# Fitting a nanobody around a glutaredoxin tryptophan

A tryptophan on a helix marks the site in question on the target, a glutaredoxin family protein from Nocardiopsaceae. The binder is a nanobody (VHH). Every structure and outcome described here comes from a structural model, and is plausible but untested by experiment.

Target sequence: MRIPEFVERDQEHRIILVGKADCHLCAEARDVVTRVATQLNLAWTERDLADCSQEERDEYWDKIPVTFVDGAVHDFWRVDERRLRAALGVDTT

Starting binder: QVQLVESGGGLVQAGGSLRLSCAASGFTSSDNPMGWYRQAPGKQRELVAAIYGDEAYLYADFVEGRFTISRGNAKNTVYLQMNSLSVEDTAVYYCATGHRDRGGERKRYWGQGTQVTVSS

In silico complex, binder last:
């Protein structure tokens, strides 16, 4: 997977969601990320697919929303709260 | 079984218009991204436009406002309206979708393609 530069260089947000504002899967993923990040007091952000390079848009256009955790691809389309917490290193037993 | 069938290609003079259709079956296309690609002879296949639900959310820079991707009322048909065509638009146009298979992995599926030829 090609990792966007804004993900690789980000040192402020542990979770980055890449998607589109009017995408219903993106809205569902945003709700989960918001809940988890609020509970864990973690910074997160969302970027528009248009912020990706043309090559990254070609790779990701059919996988949005794409969720990145700590600079790595975490999941596509949906976000499972338990899997997200595990990727963040919380209550994974 | 996922199937994508393109139609509407043909020969058109420069400045003309064509409307391509992609009929999808075997899945609920409105819950999946749908896109158009094109491939000119000797060139790599390139993304033209993408739609999710009713939102056209991506156009390649070369489109320059000339093409519009849309979804039909039946929701399993996606269109590409192409206006102001030029010789550089000559290519085979492919419909594509990402769809989650039985194992939970999303794969990209392709149609057979439809030829668009623009003559001067």
């Amino acid at each position: 997977m090609r990792i966007p530069e804004f993900v690789e260089r980000d040192q402020e947000h542990r979770i980055i969601l890449v998607g589109k504002a009017d995408c219903h899967l993106c809205a569902e993923a945003r709700d989960v990320v918001t809940r988890v990040a609020t509970q864990l007091n973690l910074a997160w952000t969302e970027r528009d697919l248009a912020d990706c390079s043309q090559e990254e848009r070609d790779e990701y256009w059919d996988k949005i929303p794409v969720t990145f955790v700590d600079g790595a691809v975490h999941d596509f389309w949906r976000v499972d709260e338990r899997r997200l917490r595990a990727a963040l290193g919380v209550d994974t037993t | 079984q996922v199937q994508l069938v393109e139609s509407g290609g043909g020969l058109v003079q420069a400045g003309g218009s064509l409307r391509l259709s992609c009929a999808a079956s075997g899945f609920t296309s409105s819950d999946n991204p749908m896109g158009w690609y094109r491939q000119a002879p000797g060139k790599q296949r390139e993304l033209v436009a993408a739609i999710y639900g009713d939102e056209a959310y991506l156009y390649a820079d070369f489109v320059e406002g000339r093409f519009t991707i849309s979804r039909g009322n039946a929701k399993n048909t996606v269109y590409l309206q192409m206006n102001s065509l030029s010789v550089e638009d000559t290519a085979v146009y492919y419909c594509a979708t990402g769809h989650r298979d039985r194992g939970g992995e999303r794969k990209r599926y392709w149609g057979q393609g439809t030829q668009v030829t623009v003559s001067s």

Numbering is sequential along each chain, with no antibody scheme. At the start, binder P33, Y37, L47, A50, Y57, A96 and R108 surround that tryptophan, target W61. CDR2 also meets the target's K20 to L25 stretch, while CDR3 reaches target W77. Each mutant is built on and compared with the reference, the best design so far, and its swaps are kept only if it becomes the new reference.

## Around target W61, D62 and W77

What happens with G35→L, in the binder's CDR1?

Prediction: The swap is predicted to weaken binding. Glycine only grazes target W61, and there may be too little room beside that ring for leucine. The mutant cannot be placed reliably on the target, so this explanation is tentative.

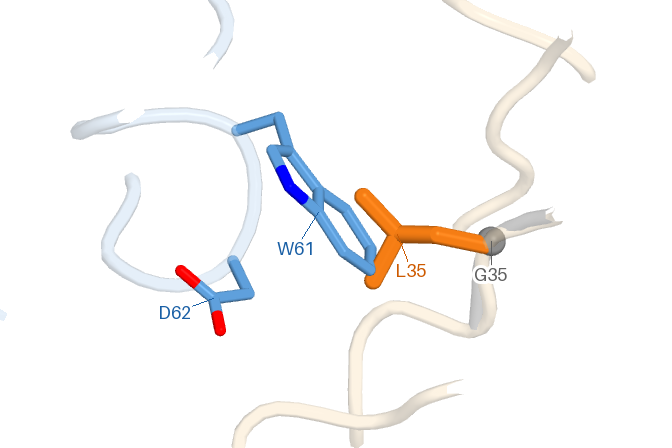
G35→L overlaid on the earlier pose, with the old residue in gray, the new in orange, and target W61 and D62 in blue. The close-ups each come from a single predicted structure, whose polar contacts are dashed; only those that persist from model to model count as bonds in the text.

How does the binder respond to R108→W in CDR3?

Prediction: This change is predicted to be neutral. Arginine forms a salt bridge with target D62, lies against W61 and hydrogen-bonds to the D58 and E59 backbone, though near positive K63. In a different pose, tryptophan rests on target M1, K63, F76 and W77, perhaps an even trade. R108 stays.

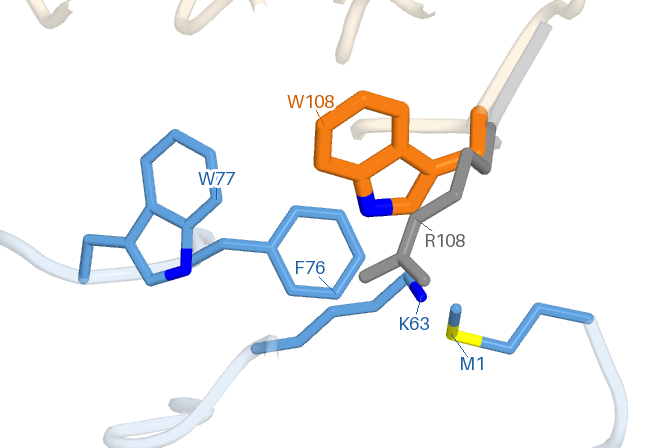
R108→W near target M1, K63, F76 and W77, with the old binder overlaid on the new pose.

What about D54→G + H99→S, in CDR2 and CDR3 respectively?

Prediction: Together they are predicted to strengthen binding, giving a new reference. Position 54 has no lasting target contact before or after, while serine brushes target W77 where histidine had no steady partner. Binder E55 gains a salt bridge to target K20, and binder L58 meets target A50. Neither swap can be credited alone.

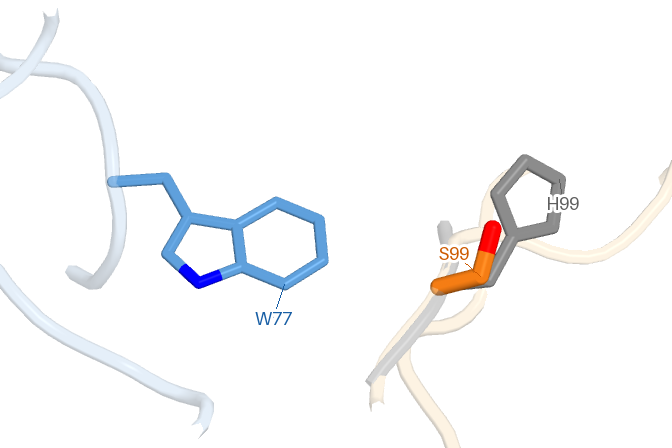
H99→S beside target W77.

What follows from G98→S in CDR3?

Prediction: Weaker binding is expected. Glycine skims target D62 and W77, whereas serine touches and hydrogen-bonds to D62. Binder Y57 finds new contacts, but its bond to the target W61 backbone goes, as does binder R108's packing on W61. Those losses may outweigh the gains.

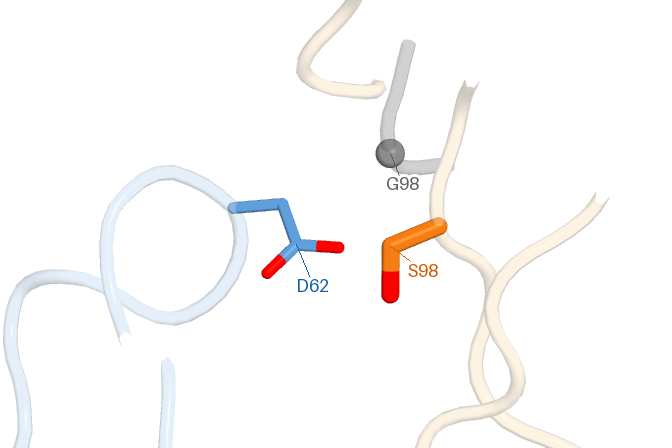
G98→S beside target D62.

## CDR2 and the target surface it faces

How does L58→W fare?

Prediction: It is predicted to be deleterious. Leucine nestles against target A50, R57 and W61, all in helices. Tryptophan holds no steady contact, and binder A96 also leaves target W61, suggesting that the broad ring cannot fit where leucine does.

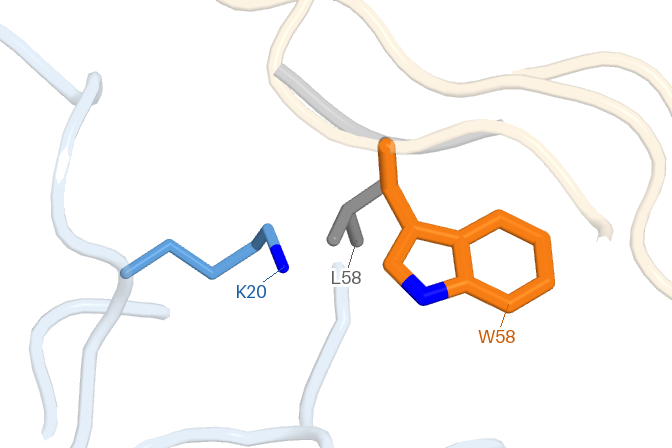
L58→W with target K20, the old binder overlaid on the new pose.

What does Y52→R do?

Prediction: Binding is predicted to be about unchanged, so tyrosine stays. Its packing on target K20 and C23 gives way to an arginine hydrogen bond with the target I64 backbone. Binder P33 gains target W77, while binder E55 loses its salt bridge and binder L58 loses target W61. These changes plausibly cancel.

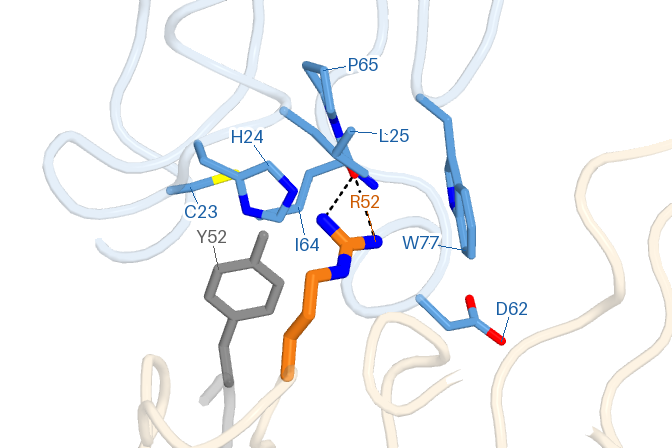
Y52→R among target C23, H24, L25, D62, I64, P65 and W77.

And Y52→N, at the same position?

Prediction: Asparagine is predicted to weaken binding. It scarcely reaches target C23, where tyrosine covers both C23 and K20. Binder E55's salt bridge and binder L58's contact with target A50 also go. Since arginine is tolerated, reach may matter more here than an aromatic ring.

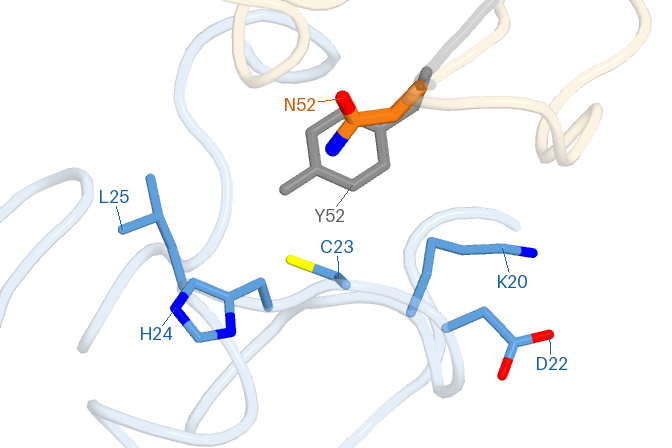
Y52→N near target K20, D22, C23, H24 and L25.

What is the effect of E55→G?

Prediction: The swap is predicted to be beneficial, and joins the reference. Glutamate pairs with target K20 but sits near negative D22. Glycine removes both interactions and bonds to D22 backbone to backbone, probably helped by its flexibility. Binder Y52 gains packing on target W61 and I64 and takes over the W61 backbone bond from binder Y57, while Y57 and L58 give up some packing.

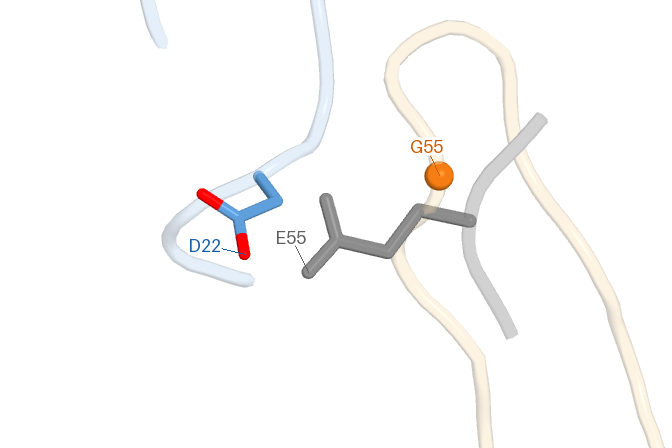
E55→G beside target D22, with the old binder overlaid on the new pose.

How does G55→Y compare with this reference?

Prediction: Binding is predicted to weaken. Tyrosine merely brushes target D22, without glycine's backbone bond. Binder A56 loses its own bond to D22, and binder D31 and G53 lose theirs to target H24, so the disturbance seems to spread.

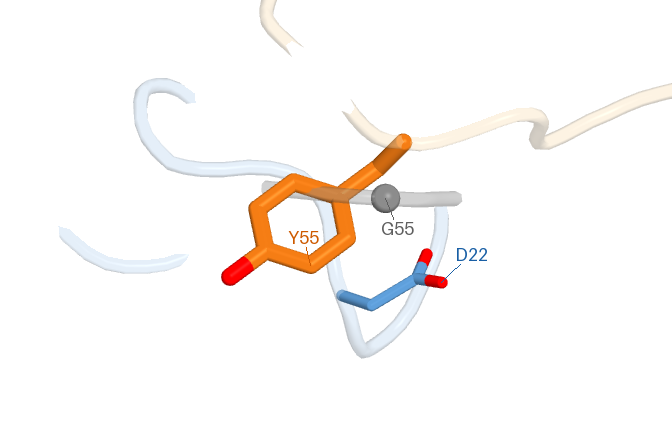
G55→Y beside target D22.

What if the swap is G55→A?

Prediction: Alanine is predicted to be strongly deleterious. The bond to target D22 disappears, and binder Y52 loses target W61 and I64, although binder Y57 gains some packing. Glutamate, tyrosine and alanine all trail glycine, which suggests that backbone freedom matters more than side-chain size.

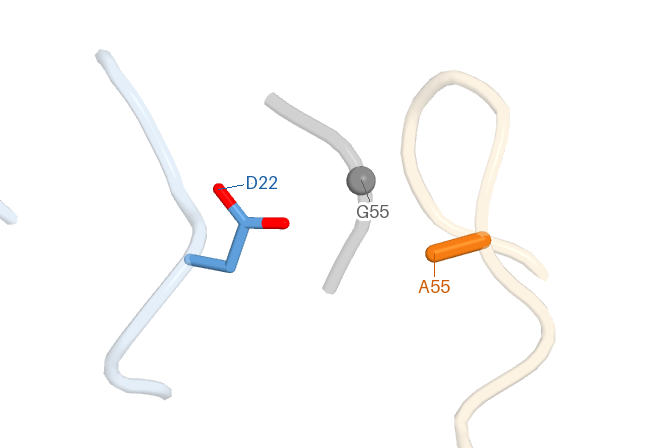
G55→A beside target D22.

One position earlier, what does G54→A bring?

Prediction: It is predicted to weaken binding. Glycine lightly touches target D22 and H24, while alanine presses on D22 and C23. However, binder G53 and G55 lose their backbone bonds to target H24 and D22. The methyl group may push the two loops out of alignment.

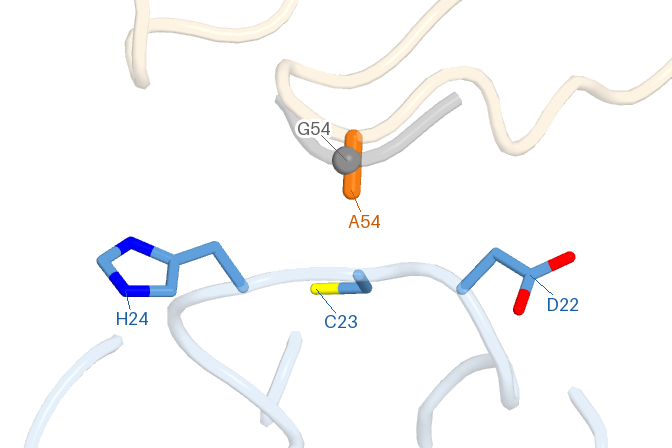
G54→A with target D22, C23 and H24.

And what of G54→K?

Prediction: Much weaker binding is predicted. Lysine finds no steady partner, even with acidic target D22 in the facing loop. The same backbone bonds break, along with the bond from binder D31 to target H24. This position, too, appears to need glycine's flexibility.

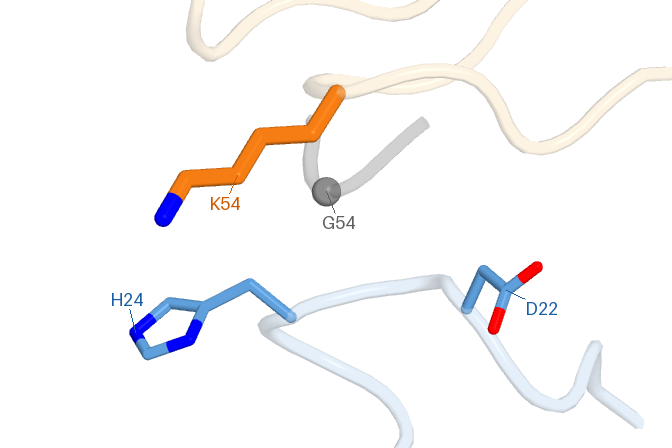
G54→K with target D22 and H24.

## CDR3 and CDR2 on the flanks of the site

What comes of R106→L in CDR3?

Prediction: Leucine is predicted to strengthen binding, and this mutant becomes the reference. It keeps arginine's contacts with target F76 and W77 and adds K63. An uncharged, hydrophobic side chain probably suits these rings and the lysine's carbon chain better than another positive charge does.

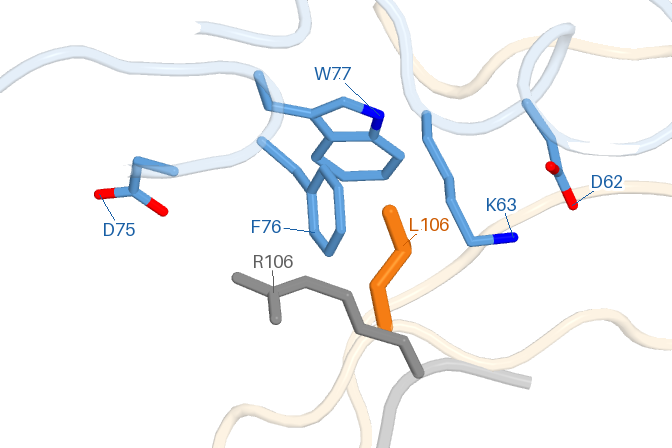
R106→L among target D62, K63, D75, F76 and W77.

In the same loop, how does T97→W turn out?

Prediction: The swap is predicted to be deleterious. Threonine's faint contacts with target W61 and D62 vanish, and tryptophan makes no lasting ones. Binder D31, Y57 and R100 gain interactions, so the contacts do not readily explain the result.

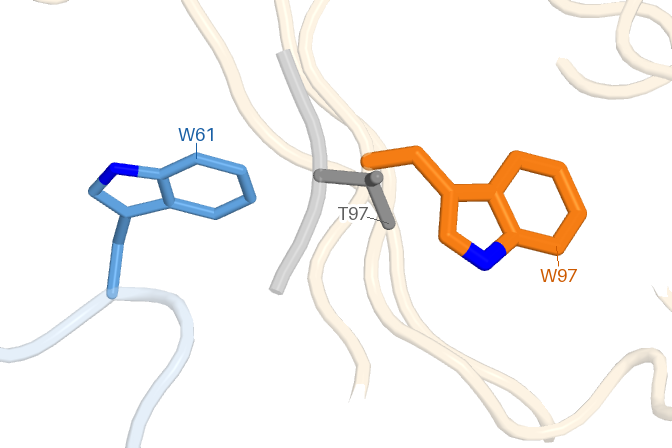
T97→W with target W61.

Back in CDR2, what does A56→H do?

Prediction: Histidine is predicted to weaken binding greatly. Alanine tucks against target K20, D22 and C23 and shares a backbone bond with D22. Histidine retains only the D22 packing, and binder G55 loses its backbone bond too. The ring probably props the loops apart.

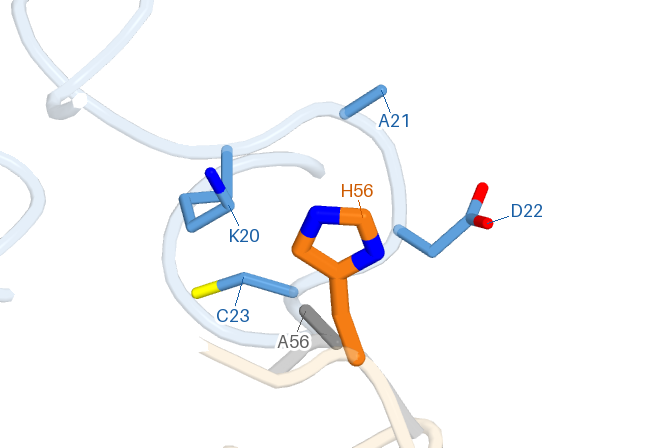
A56→H against target K20, A21, D22 and C23.

Where does L106→Y in CDR3 leave the binder?

Prediction: Binding is expected to weaken. Tyrosine keeps target K63 and W77 and adds packing and hydrogen bonds with D62, but gives up F76. Covering that hydrophobic ring may be worth more than polar bonds that compete with water.

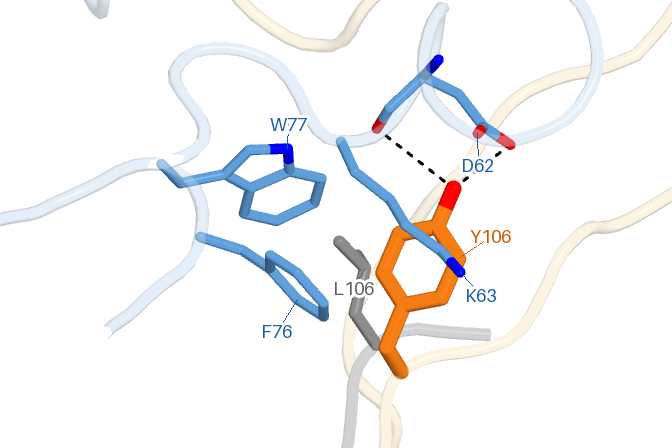
L106→Y with target D62, K63, F76 and W77.

## CDR1 and the target helices

What is the outcome of G35→Y?

Prediction: This swap is predicted to be highly deleterious. Where glycine grazed target W61, tyrosine hydrogen-bonds to W77 and the D62 backbone. The pose shifts, and despite some new contacts, binder P33 loses target W61 and D62 and binder D31 loses target L25. As with leucine, bulk here seems incompatible with the fit around W61.

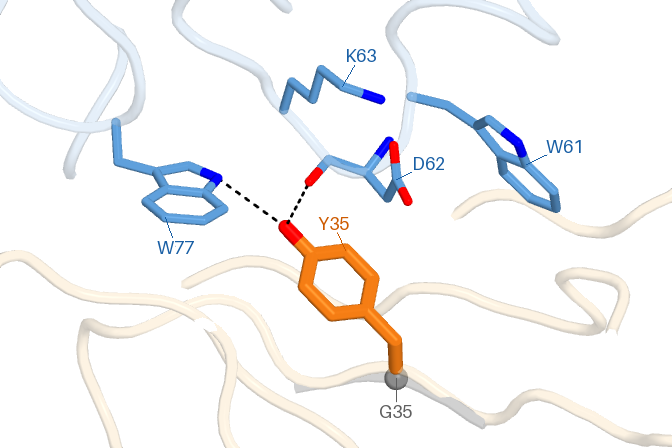
G35→Y near target W61, D62, K63 and W77, with the old binder overlaid on the new pose.

How about D31→W?

Prediction: Tryptophan is predicted to weaken binding. Aspartate hydrogen-bonds to target H24 and touches L25, whereas tryptophan only leans on H24. A small hydrogen-bond acceptor appears to be the better partner for this histidine.

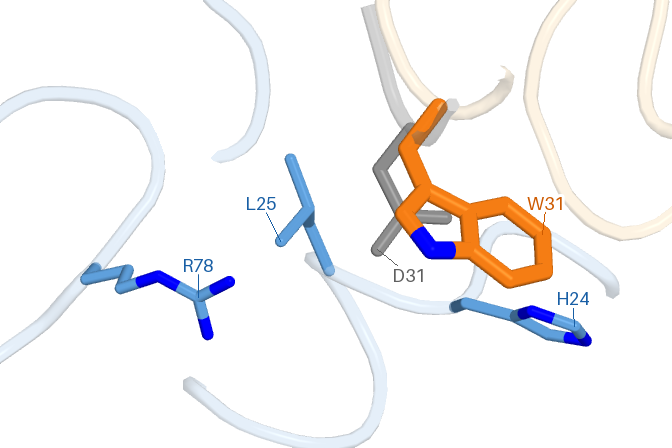
D31→W near target H24, L25 and R78.

## CDR2 at target K20 to C23

What happens with A56→R?

Prediction: Binding is predicted to weaken sharply. Arginine still touches target D22, but loses alanine's packing on K20 and C23 and brings positive charge near K20. Binder positions 55 and 56 both lose their backbone bonds to D22. Histidine breaks the same bonds, so bulk is the likely shared cause, with repulsion possibly adding to it.

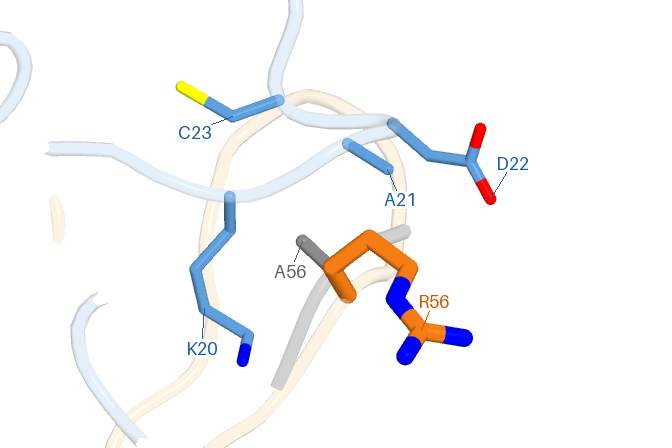
A56→R against target K20, A21, D22 and C23.

## The whole interface

The best design in the series carries D54→G + E55→G + H99→S + R106→L and is predicted to bind far better than the start.

Its sequence: QVQLVESGGGLVQAGGSLRLSCAASGFTSSDNPMGWYRQAPGKQRELVAAIYGGGAYLYADFVEGRFTISRGNAKNTVYLQMNSLSVEDTAVYYCATGSRDRGGELKRYWGQGTQVTVSS

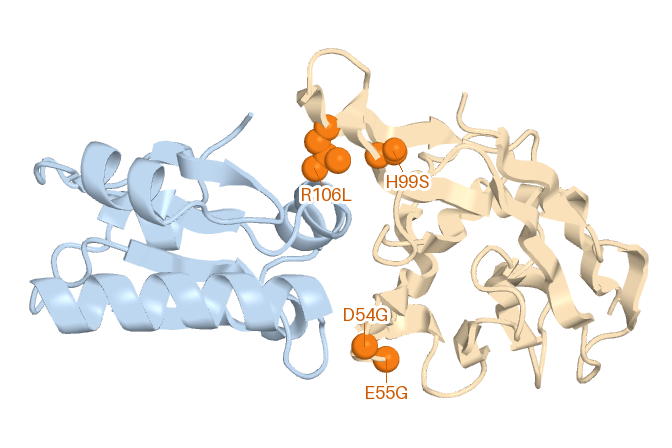
The final complex, with the target pale blue, the binder pale orange and the side chains that differ from the start as orange spheres.

The predictions favor a binder that encloses target W61 with aromatic and compact hydrophobic residues, here P33, Y37, L47, A50, Y52 and A96, while binder R108 pairs with target D62. Nearby, they prefer glycine at binder positions 35 and 98, threonine at 97 and leucine at 58 over the larger residues tried. Position 52 seems to need a long side chain, either tyrosine or arginine, and 108 tolerates tryptophan in another pose.

Along target K20 to L25, the predictions favor a CDR2 slim enough to bond backbone to backbone with D22 and H24. That means binder G53, G54, G55 and A56, supported by D31 from CDR1. At target K63, F76 and W77, leucine at binder position 106 is preferred to arginine or tyrosine.

The modelled outcomes argue against side chains at binder positions 54 and 55 and against bulk at 35 and 56. They also caution against judging a swap by a new hydrogen bond alone, since several mutants gain one while losing contacts that appear to matter more.